Substitutions in a minibinder against a NusB/RsmB/TIM44 domain-containing protein

Our target is a NusB/RsmB/TIM44 domain-containing protein from Erysipelotrichales.

Target sequence: MDRHTEREKSMICLYQELLTHRDLTTIVEDIYLNPLNEVSDFSKTLIFHSVANKERFIGYINNVLDDWTFDRLGYIEQAILLIACTEFDVQMAAAPVIIDEAILLAKKYGDEKAYKLINGVLDRL

Starting binder sequence: MREELEREFVRLVRRGEDPEEIAERFLEKLGSLEKLMEFAFWLQRRANAAGDEEVLVAAFRVYRLAERRAQ

Folding the sequences together gives this model.
């Protein structure tokens, strides 16, 4: 599984957690169609580090949002931003890669407003 | 009932219909943005389990469009 696909599945996992508050391990096993111990460390970091540090990351994101707060963003924006915050925080990829991958997900799953917001927020983090 | 709506949704997606147009059609059928969001989320789970990426992406986009209008 390549890094782009891992980012995509991790985003979907966070999206489901944000929307349903279901057990995170159950969500991961449902989306990856694998037991958790067969999921890569890259994917597990993207998912579990994001949830563990969610409040801290929301603080960073709220600090750069102009007239909005994190909780008013759509779930797609929320999930993508948390993934990107984890990648910056853990230094999992170079900043241009993190931003480019987040924009690709926003274009695929969101709309023009989504990826413009993602780009604007991530440039300022 | 959801299965009939699902078959129609899939048909429109395979034809390449724009997610915004699909959202409008299903908003009319379901009667509220909340019901459209519930249906779209249900489809996301079904499309993921079936490995149907085309329908999965469309269901995410429809949910997104309904979510924005409900704000």
């Amino acid at each position: 599984m390549d890094r782009h696909t891992e980012r995509e599945k991790s985003m979907i996992c966070l999206y489901q957690e944000l929307l349903t508050h279901r057990d995170l391990t159950t969500i991961v096993e449902d989306i990856y169609l694998n037991p958790l111990n067969e999921v890569s460390d890259f994917s597990k970091t993207l998912i579990f580090h994001s949830v563990a540090n969610k409040e801290r990351f929301i603080g960073y994101i709220n600090n750069v949002l102009d007239d909005w707060t994190f909780d008013r963003l759509g779930y797609i924006e929320q999930a993508i931003l948390l993934i990107a915050c984890t990648e910056f925080d853990v230094q999992m990829a170079a900043a241009p890669v993190i931003i480019d991958e987040a924009i690709l997900l926003a274009k695929k799953y969101g709309d023009e407003k989504a990826y413009k917001l993602i780009n604007g927020v991530l440039d300022r983090l | 009932m959801r299965e009939e709506l699902e078959r129609e949704f899939v048909r429109l997606v395979r034809r390449g219909e724009d997610p915004e147009e699909i959202a409008e059609r299903f908003l009319e059928k379901l009667g509220s943005l909340e019901k459209l969001m519930e249906f779209a989320f249900w489809l996301q789970r079904r499309a993921n389990a079936a490995g149907d990426e085309e329908v999965l992406v469309a269901a995410f986009r429809v949910y997104r469009l309904a979510e924005r209008r409900a704000q």

All the structures and binding effects we discuss are computed predictions, and none has been measured.

We begin with Phe60Gln, in the binder's fourth helix, and predicted affinity falls sharply. The phenylalanine ring sits among the target's Ile12, Tyr15, Ile76 and Tyr109, whereas with glutamine the model cannot place the binder reliably. A polar amide is probably a poor match for this hydrophobic patch. The starting design remains the parent sequence, the best so far and the one we build on.

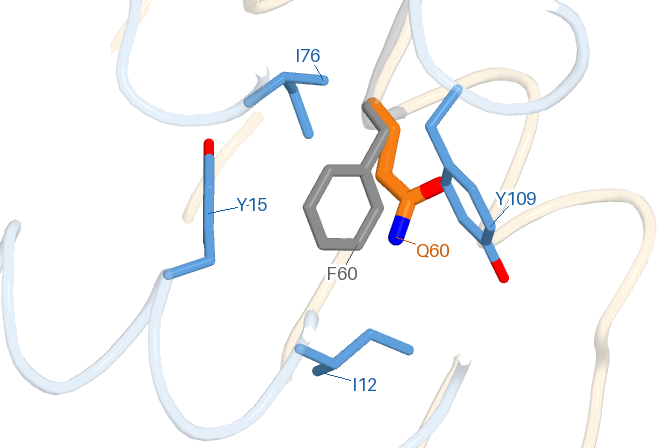
Phe60Gln is overlaid on the earlier pose beside target Ile12, Tyr15, Ile76 and Tyr109, with the old side chain gray, the new one orange and target residues blue. The close-ups each come from a single predicted structure, whose polar contacts are dashed; the text follows the consensus of the predictions, so the two can differ.

Val57Ala, a turn earlier in that helix, ranks far worse. Valine rests against the target's Lys108 and Tyr109, and trimming it to a methyl group leaves the binding arrangement uncertain. Alanine may be too small to cover the lysine's hydrocarbon stem and the tyrosine ring.

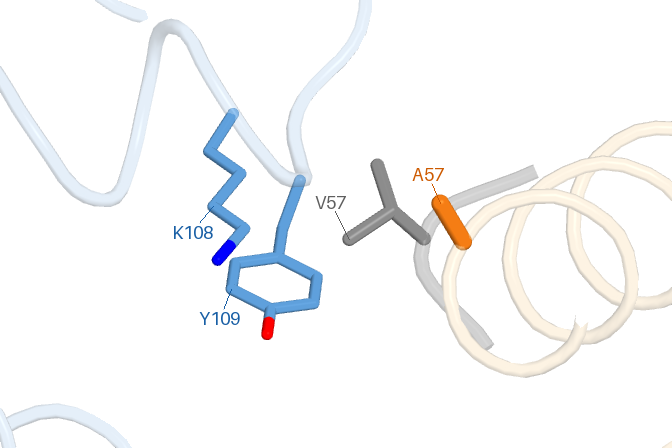
Val57Ala is shown with target Lys108 and Tyr109.

With Arg2Phe, in the first helix, predicted affinity rises substantially. Neither side chain makes lasting contact with the target, so the contacts do not explain the gain. An effect on the binder's own fold is possible, but that is conjecture. Phe2 joins the parent sequence.

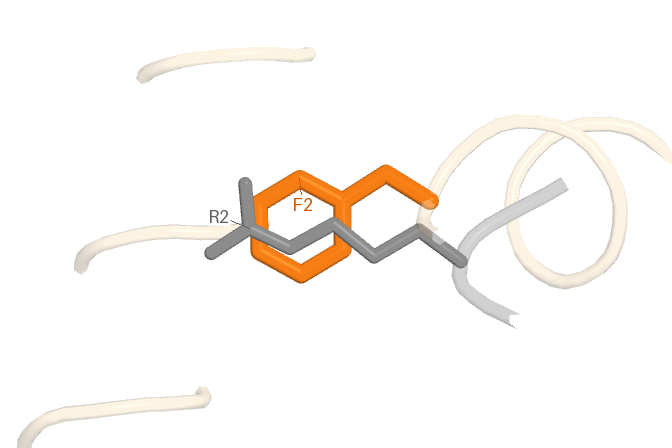
Arg2Phe is shown, with no target residue near enough to draw.

The next step, Asp18Glu in a binder loop, ranks worse. It keeps the negative charge and lengthens the side chain by a methylene group. Neither residue engages the target steadily, so again the interface offers no explanation, and we keep aspartate.

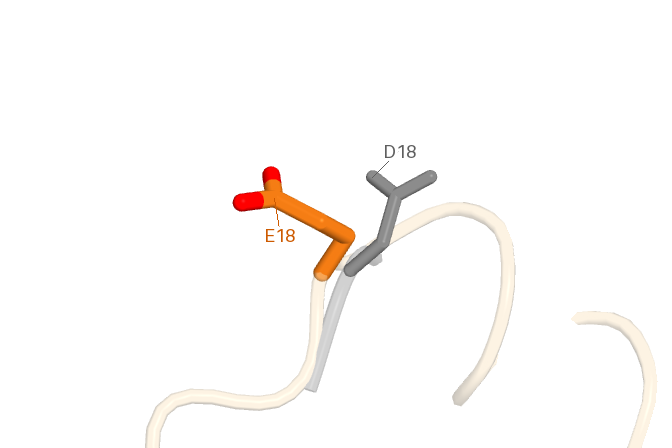
Asp18Glu is shown, with the target too distant to appear.

Back in the fourth helix, Tyr63Phe is predicted to be damaging. Without its hydroxyl, the ring still lies against target Tyr15 and Leu19, and now meets Gln16 too. Its neighbors rearrange, however. Binder Phe41 leaves target Tyr15 and Leu19, while binder Met37 picks up Leu19. Binder Gln44 moves its hydrogen bond from target Tyr15 to Gln16 and touches Ile31. The new contacts apparently do not make up for the old ones.

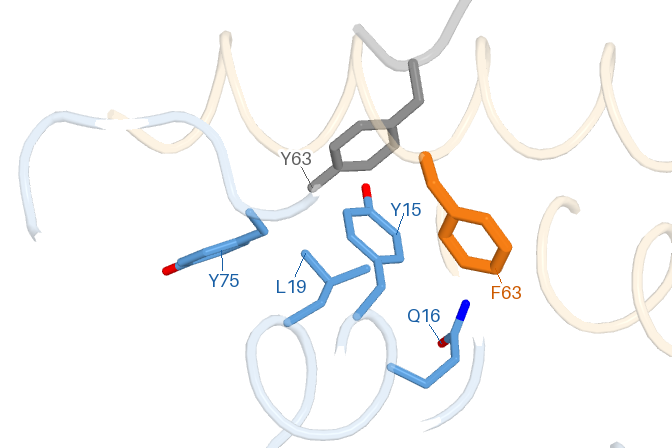
Tyr63Phe is shown with target Tyr15, Gln16, Leu19 and Tyr75.

Arg61Tyr, on the same helix, makes the design much less likely to bind, by the model. The arginine only grazes target Lys108, Tyr109 and Gly110, yet with tyrosine no dependable complex emerges. Perhaps a flexible, positive side chain fits along this edge where a rigid, neutral ring cannot.

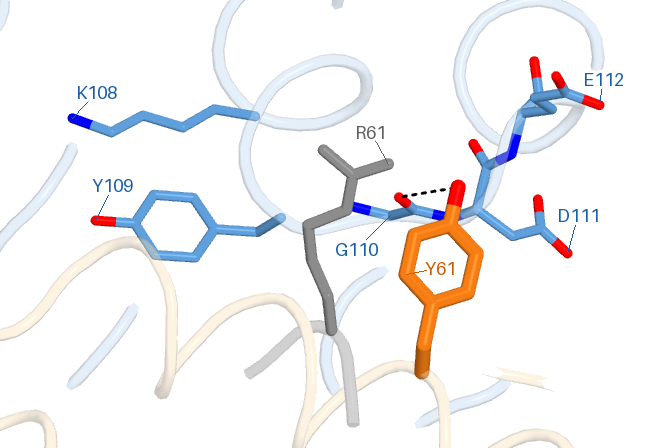
Arg61Tyr appears beside the target stretch from Lys108 to Glu112.

For Tyr63Leu, predicted affinity is far lower. Leucine still reaches target Tyr15 and Leu19, but as with phenylalanine, binder Phe41 loses both and binder Gln44 switches from Tyr15 to Gln16. New contacts from binder Met37 to target Leu19 and from binder Asn48 to target Lys9 do not rescue it. Together, the two substitutions suggest that both the aromatic ring and its hydroxyl help seat the binder, and Tyr63 stays.

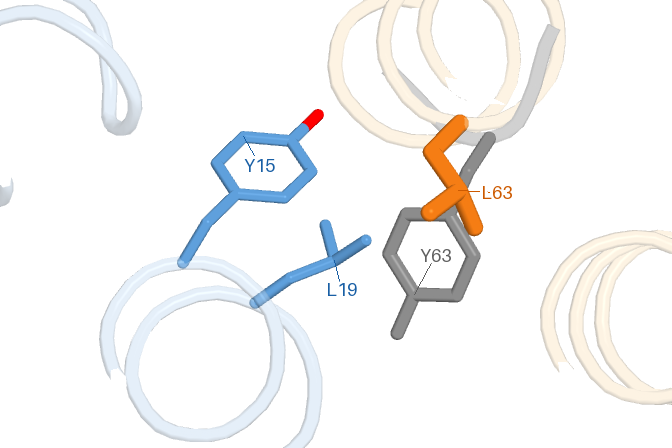
Tyr63Leu is shown with target Tyr15 and Leu19, the old binder overlaid on the new pose.

Now we take Arg45Gln, in the third helix, which ranks better. The arginine forms a salt bridge with target Asp30, but also sits near the positive charge of target Arg22. Glutamine only brushes target Gln16 and Arg22, so relief from repulsion plausibly outweighs the lost bridge. Elsewhere, binder Asn48 gains a hydrogen bond to the backbone of Asp30, binder Arg61 settles against target Gly110, and binder Arg64 loses its salt bridge to target Asp111. We carry Gln45 forward.

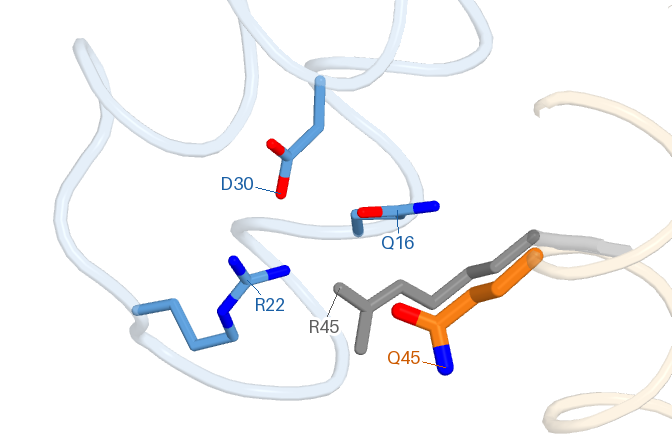
Arg45Gln is shown with target Gln16, Arg22 and Asp30.

Gln71Arg, at the binder's C-terminus, is predicted to be tolerated, with essentially no change in rank. Glutamine hydrogen-bonds to the backbone of target Arg72, and arginine reaches the backbone of Leu73 as well. An extra bond from a presumably mobile chain end may be worth little. The parent sequence keeps glutamine.

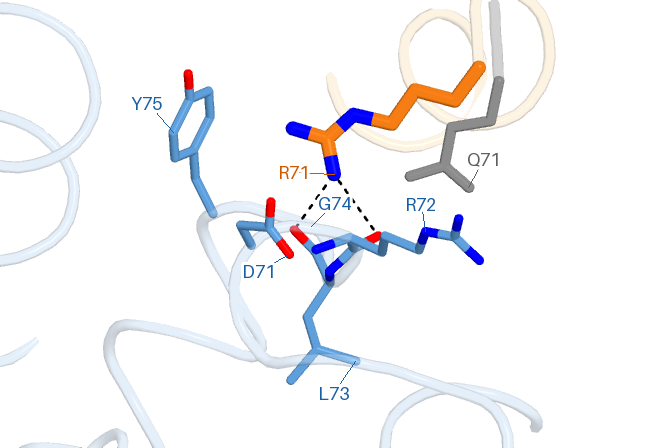
Gln71Arg appears beside the target stretch from Asp71 to Tyr75.

Predicted affinity falls steeply with Gln44Asp, in the third helix. Glutamine both leans on target Tyr15 and hydrogen-bonds to it, while the aspartate variant has no well-defined placement. Aspartate is shorter, charged and unable to donate a side-chain hydrogen bond, and any of these could matter.

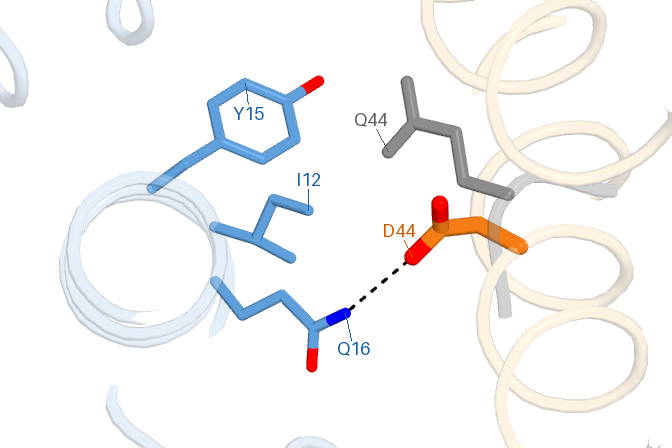
Gln44Asp is shown with target Ile12, Tyr15 and Gln16.

Arg64Gly, in the fourth helix, ranks worse. The salt bridge to target Glu77 disappears along with the side chain. Binder Asn48, Arg61 and Arg68 also lose their packing against target Ile31, Gly110 and Lys113, respectively, although binder Glu53 gains some against target Lys108. The cost probably comes from the missing charge pair, and glycine may also loosen the helix.

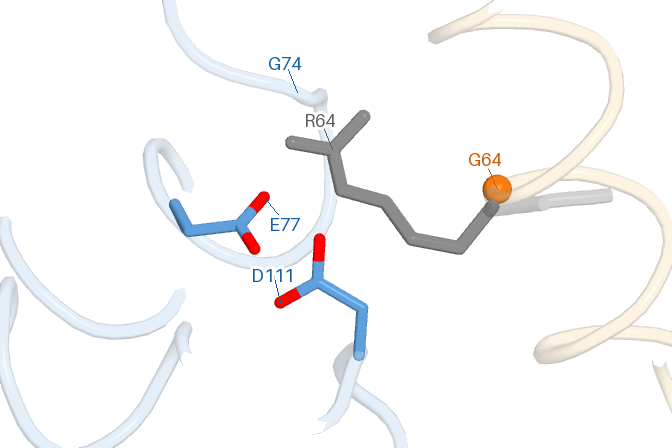
Arg64Gly is shown with target Gly74, Glu77 and Asp111.

Gln44Trp is predicted to be severely damaging. A bulky indole replaces the amide that meets target Tyr15, and the model no longer settles on a binding mode. Since a short acid and a large aromatic both fare badly, this position seems to suit a neutral, polar side chain of moderate size. Gln44 stays.

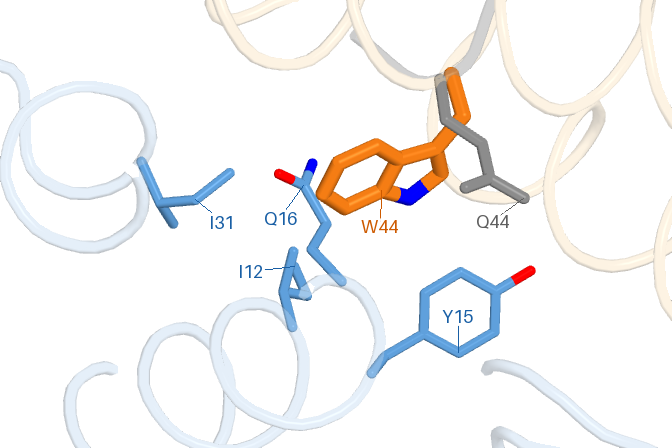
Gln44Trp is overlaid on the earlier pose with target Ile12, Tyr15, Gln16 and Ile31.

Our next step is Val57Pro, and predicted affinity is much higher. Proline keeps valine's contacts with target Lys108 and Tyr109. Around it, binder Leu56 now meets Tyr109, and binder Asn48 hydrogen-bonds to target Lys9 and the backbone of Ile31. Meanwhile, binder Phe41 and Gln44 let go of target Tyr15, so that particular Gln44 hydrogen bond is evidently dispensable here.

Proline usually disrupts helices because it lacks a backbone amide hydrogen, but it is easier to accommodate near a helix's beginning, where this one sits. Its compact ring may fill the space that alanine cannot while shifting how the binder sits. Pro57 enters the parent sequence.

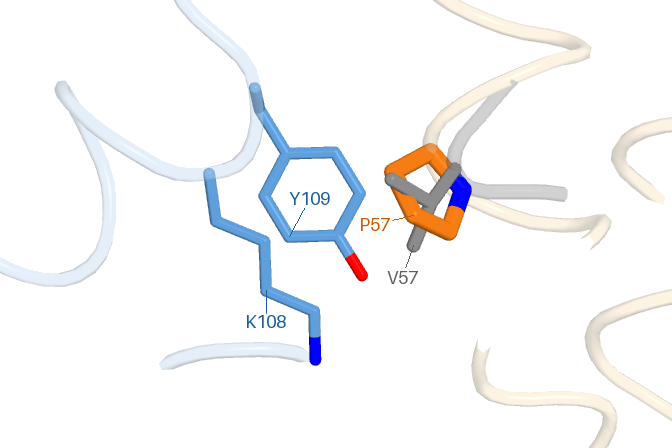
Val57Pro is shown with target Lys108 and Tyr109.

Next door, Leu56Met ranks worse. The longer methionine keeps leucine's contact with target Tyr109 and extends to Ile12, and binder Asn48 gains packing against target Ile31. But binder Pro57 loses Tyr109. That loss, or the cost of ordering a more flexible side chain, may outweigh the added reach.

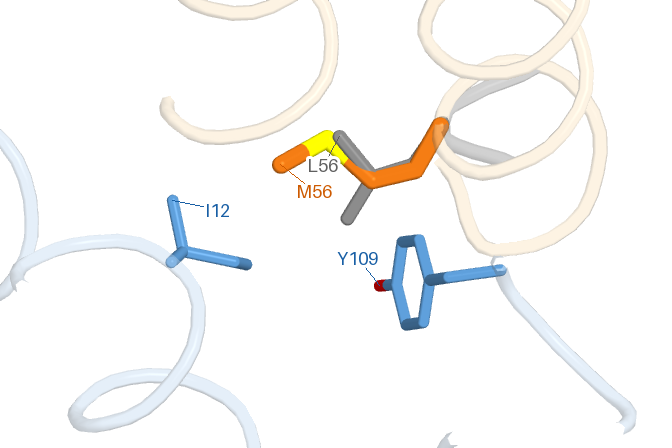
Leu56Met is shown with target Ile12 and Tyr109.

Arg61Lys leaves predicted affinity about level. In the current parent sequence, arginine makes only a glancing contact with target Asp111. Lysine hydrogen-bonds to the backbone of target Gly110, while binder Phe41 loses touch with target Thr20. One long, positive side chain seems able to stand in for the other, and with no clear gain we retain arginine.

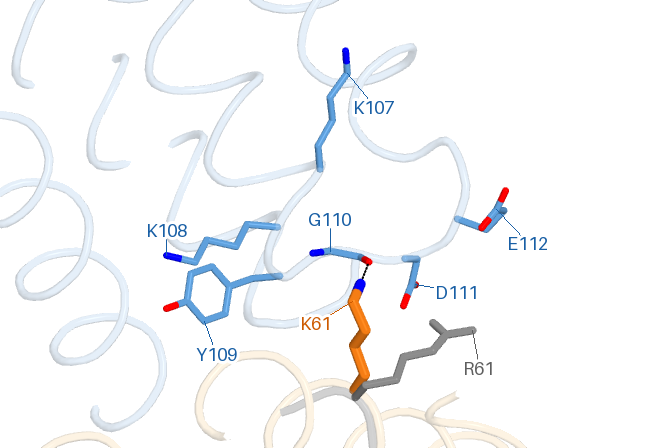
Arg61Lys appears beside the target stretch from Lys107 to Glu112.

With Arg61Ser, predicted affinity is lower. Serine makes no sustained target contact, and binder Arg64 loses the salt bridge to target Asp111 that it has in this parent sequence. Hydrogen bonds appear from Arg64 to the backbone of target Tyr109 and from binder Gln44 to target Gln16, apparently without compensating. Taken with tyrosine and lysine, this suggests a preference for length, flexibility and positive charge at position 61.

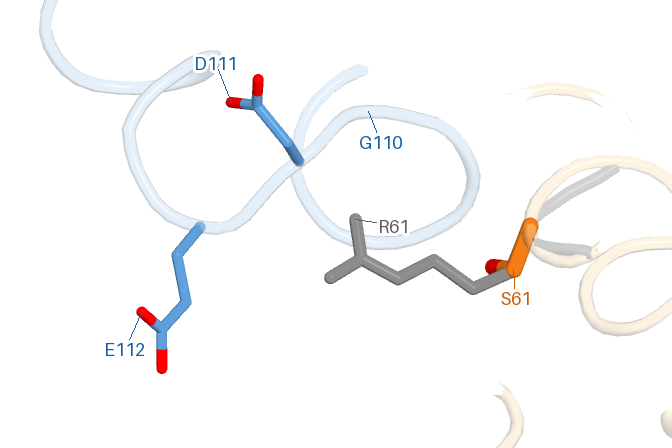
Arg61Ser is shown with target Gly110, Asp111 and Glu112.

Pro57Phe gives a design far less likely to bind, by the model. Where proline nestles against target Lys108 and Tyr109, phenylalanine yields no trustworthy bound structure. The large ring probably crowds a site suited to something nearer the size of valine or proline, and it also removes proline's backbone constraint.

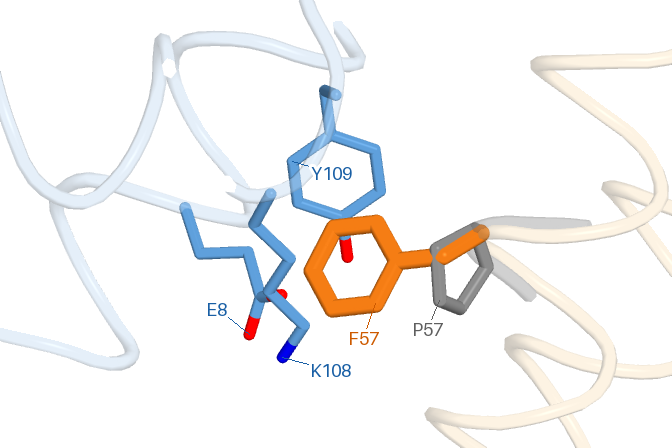
Pro57Phe is overlaid on the earlier pose with target Glu8, Lys108 and Tyr109.

Glu67Ser, toward the far end of the fourth helix, ranks worse. Glutamate lightly touches target Leu19 and Tyr75, and serine holds on to neither, although binder Arg64 gains a hydrogen bond to the backbone of target Tyr109. Such faint contacts explain little, and serine's weaker preference for helices may contribute. We keep glutamate.

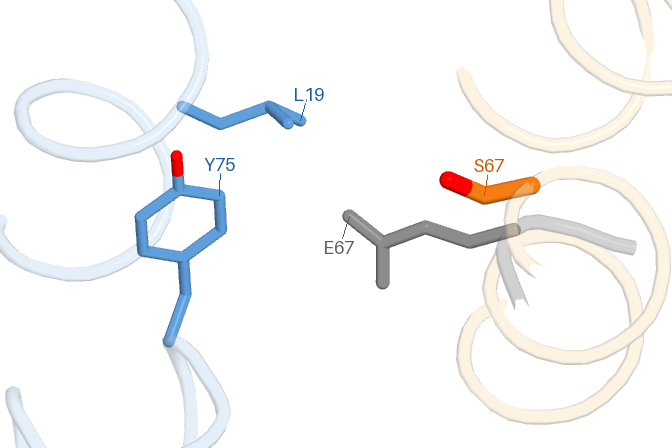
Glu67Ser is shown with target Leu19 and Tyr75.

The best design overall is therefore Arg2Phe/Arg45Gln/Val57Pro, which ranks far better than the start and has a confidently predicted interface.

Final binder sequence: MFEELEREFVRLVRRGEDPEEIAERFLEKLGSLEKLMEFAFWLQQRANAAGDEEVLPAAFRVYRLAERRAQ

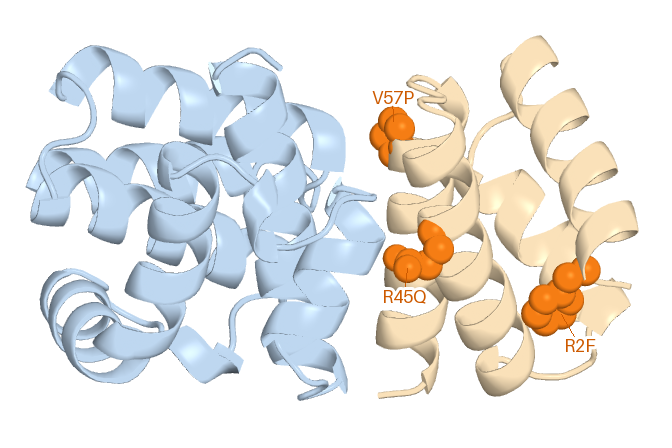
The whole final complex is shown with the target pale blue, the binder pale orange and the side chains of Arg2Phe/Arg45Gln/Val57Pro as orange spheres.

So what does this target want from a binder? The predictions favor an aromatic center, with binder Phe60 among target Ile12, Tyr15, Ile76 and Tyr109, and binder Tyr63 against target Leu19. Binder Phe41, which no step changes, covers target Gln16, Leu19 and Thr20. Beside this center they favor closely fitting nonpolar side chains, with leucine at binder position 56 against target Tyr109 and proline at 57 against target Lys108 and Tyr109.

Around the rim, they favor neutral amides on the binder's third helix: Gln44, Gln45 bonding to target Gln16, and the unvaried Asn48 bonding to target Lys9 and the Ile31 backbone. Long, positive side chains suit binder positions 61 and 64, near target Asp111, while binder Glu53, also unvaried, pairs with target Lys108. Phenylalanine is favored at binder position 2 for reasons the contacts do not reveal.

The predictions argue against giving the binder a polar residue in place of Phe60, a tiny or bulky one at 57, an acid or a large ring at 44, or a positive charge facing target Arg22. They also disfavor shortening binder residues 61, 64 and 67 or putting an aromatic ring at 61. Even conservative substitutions at 18, 56 and 63 lower predicted affinity, sometimes while adding contacts.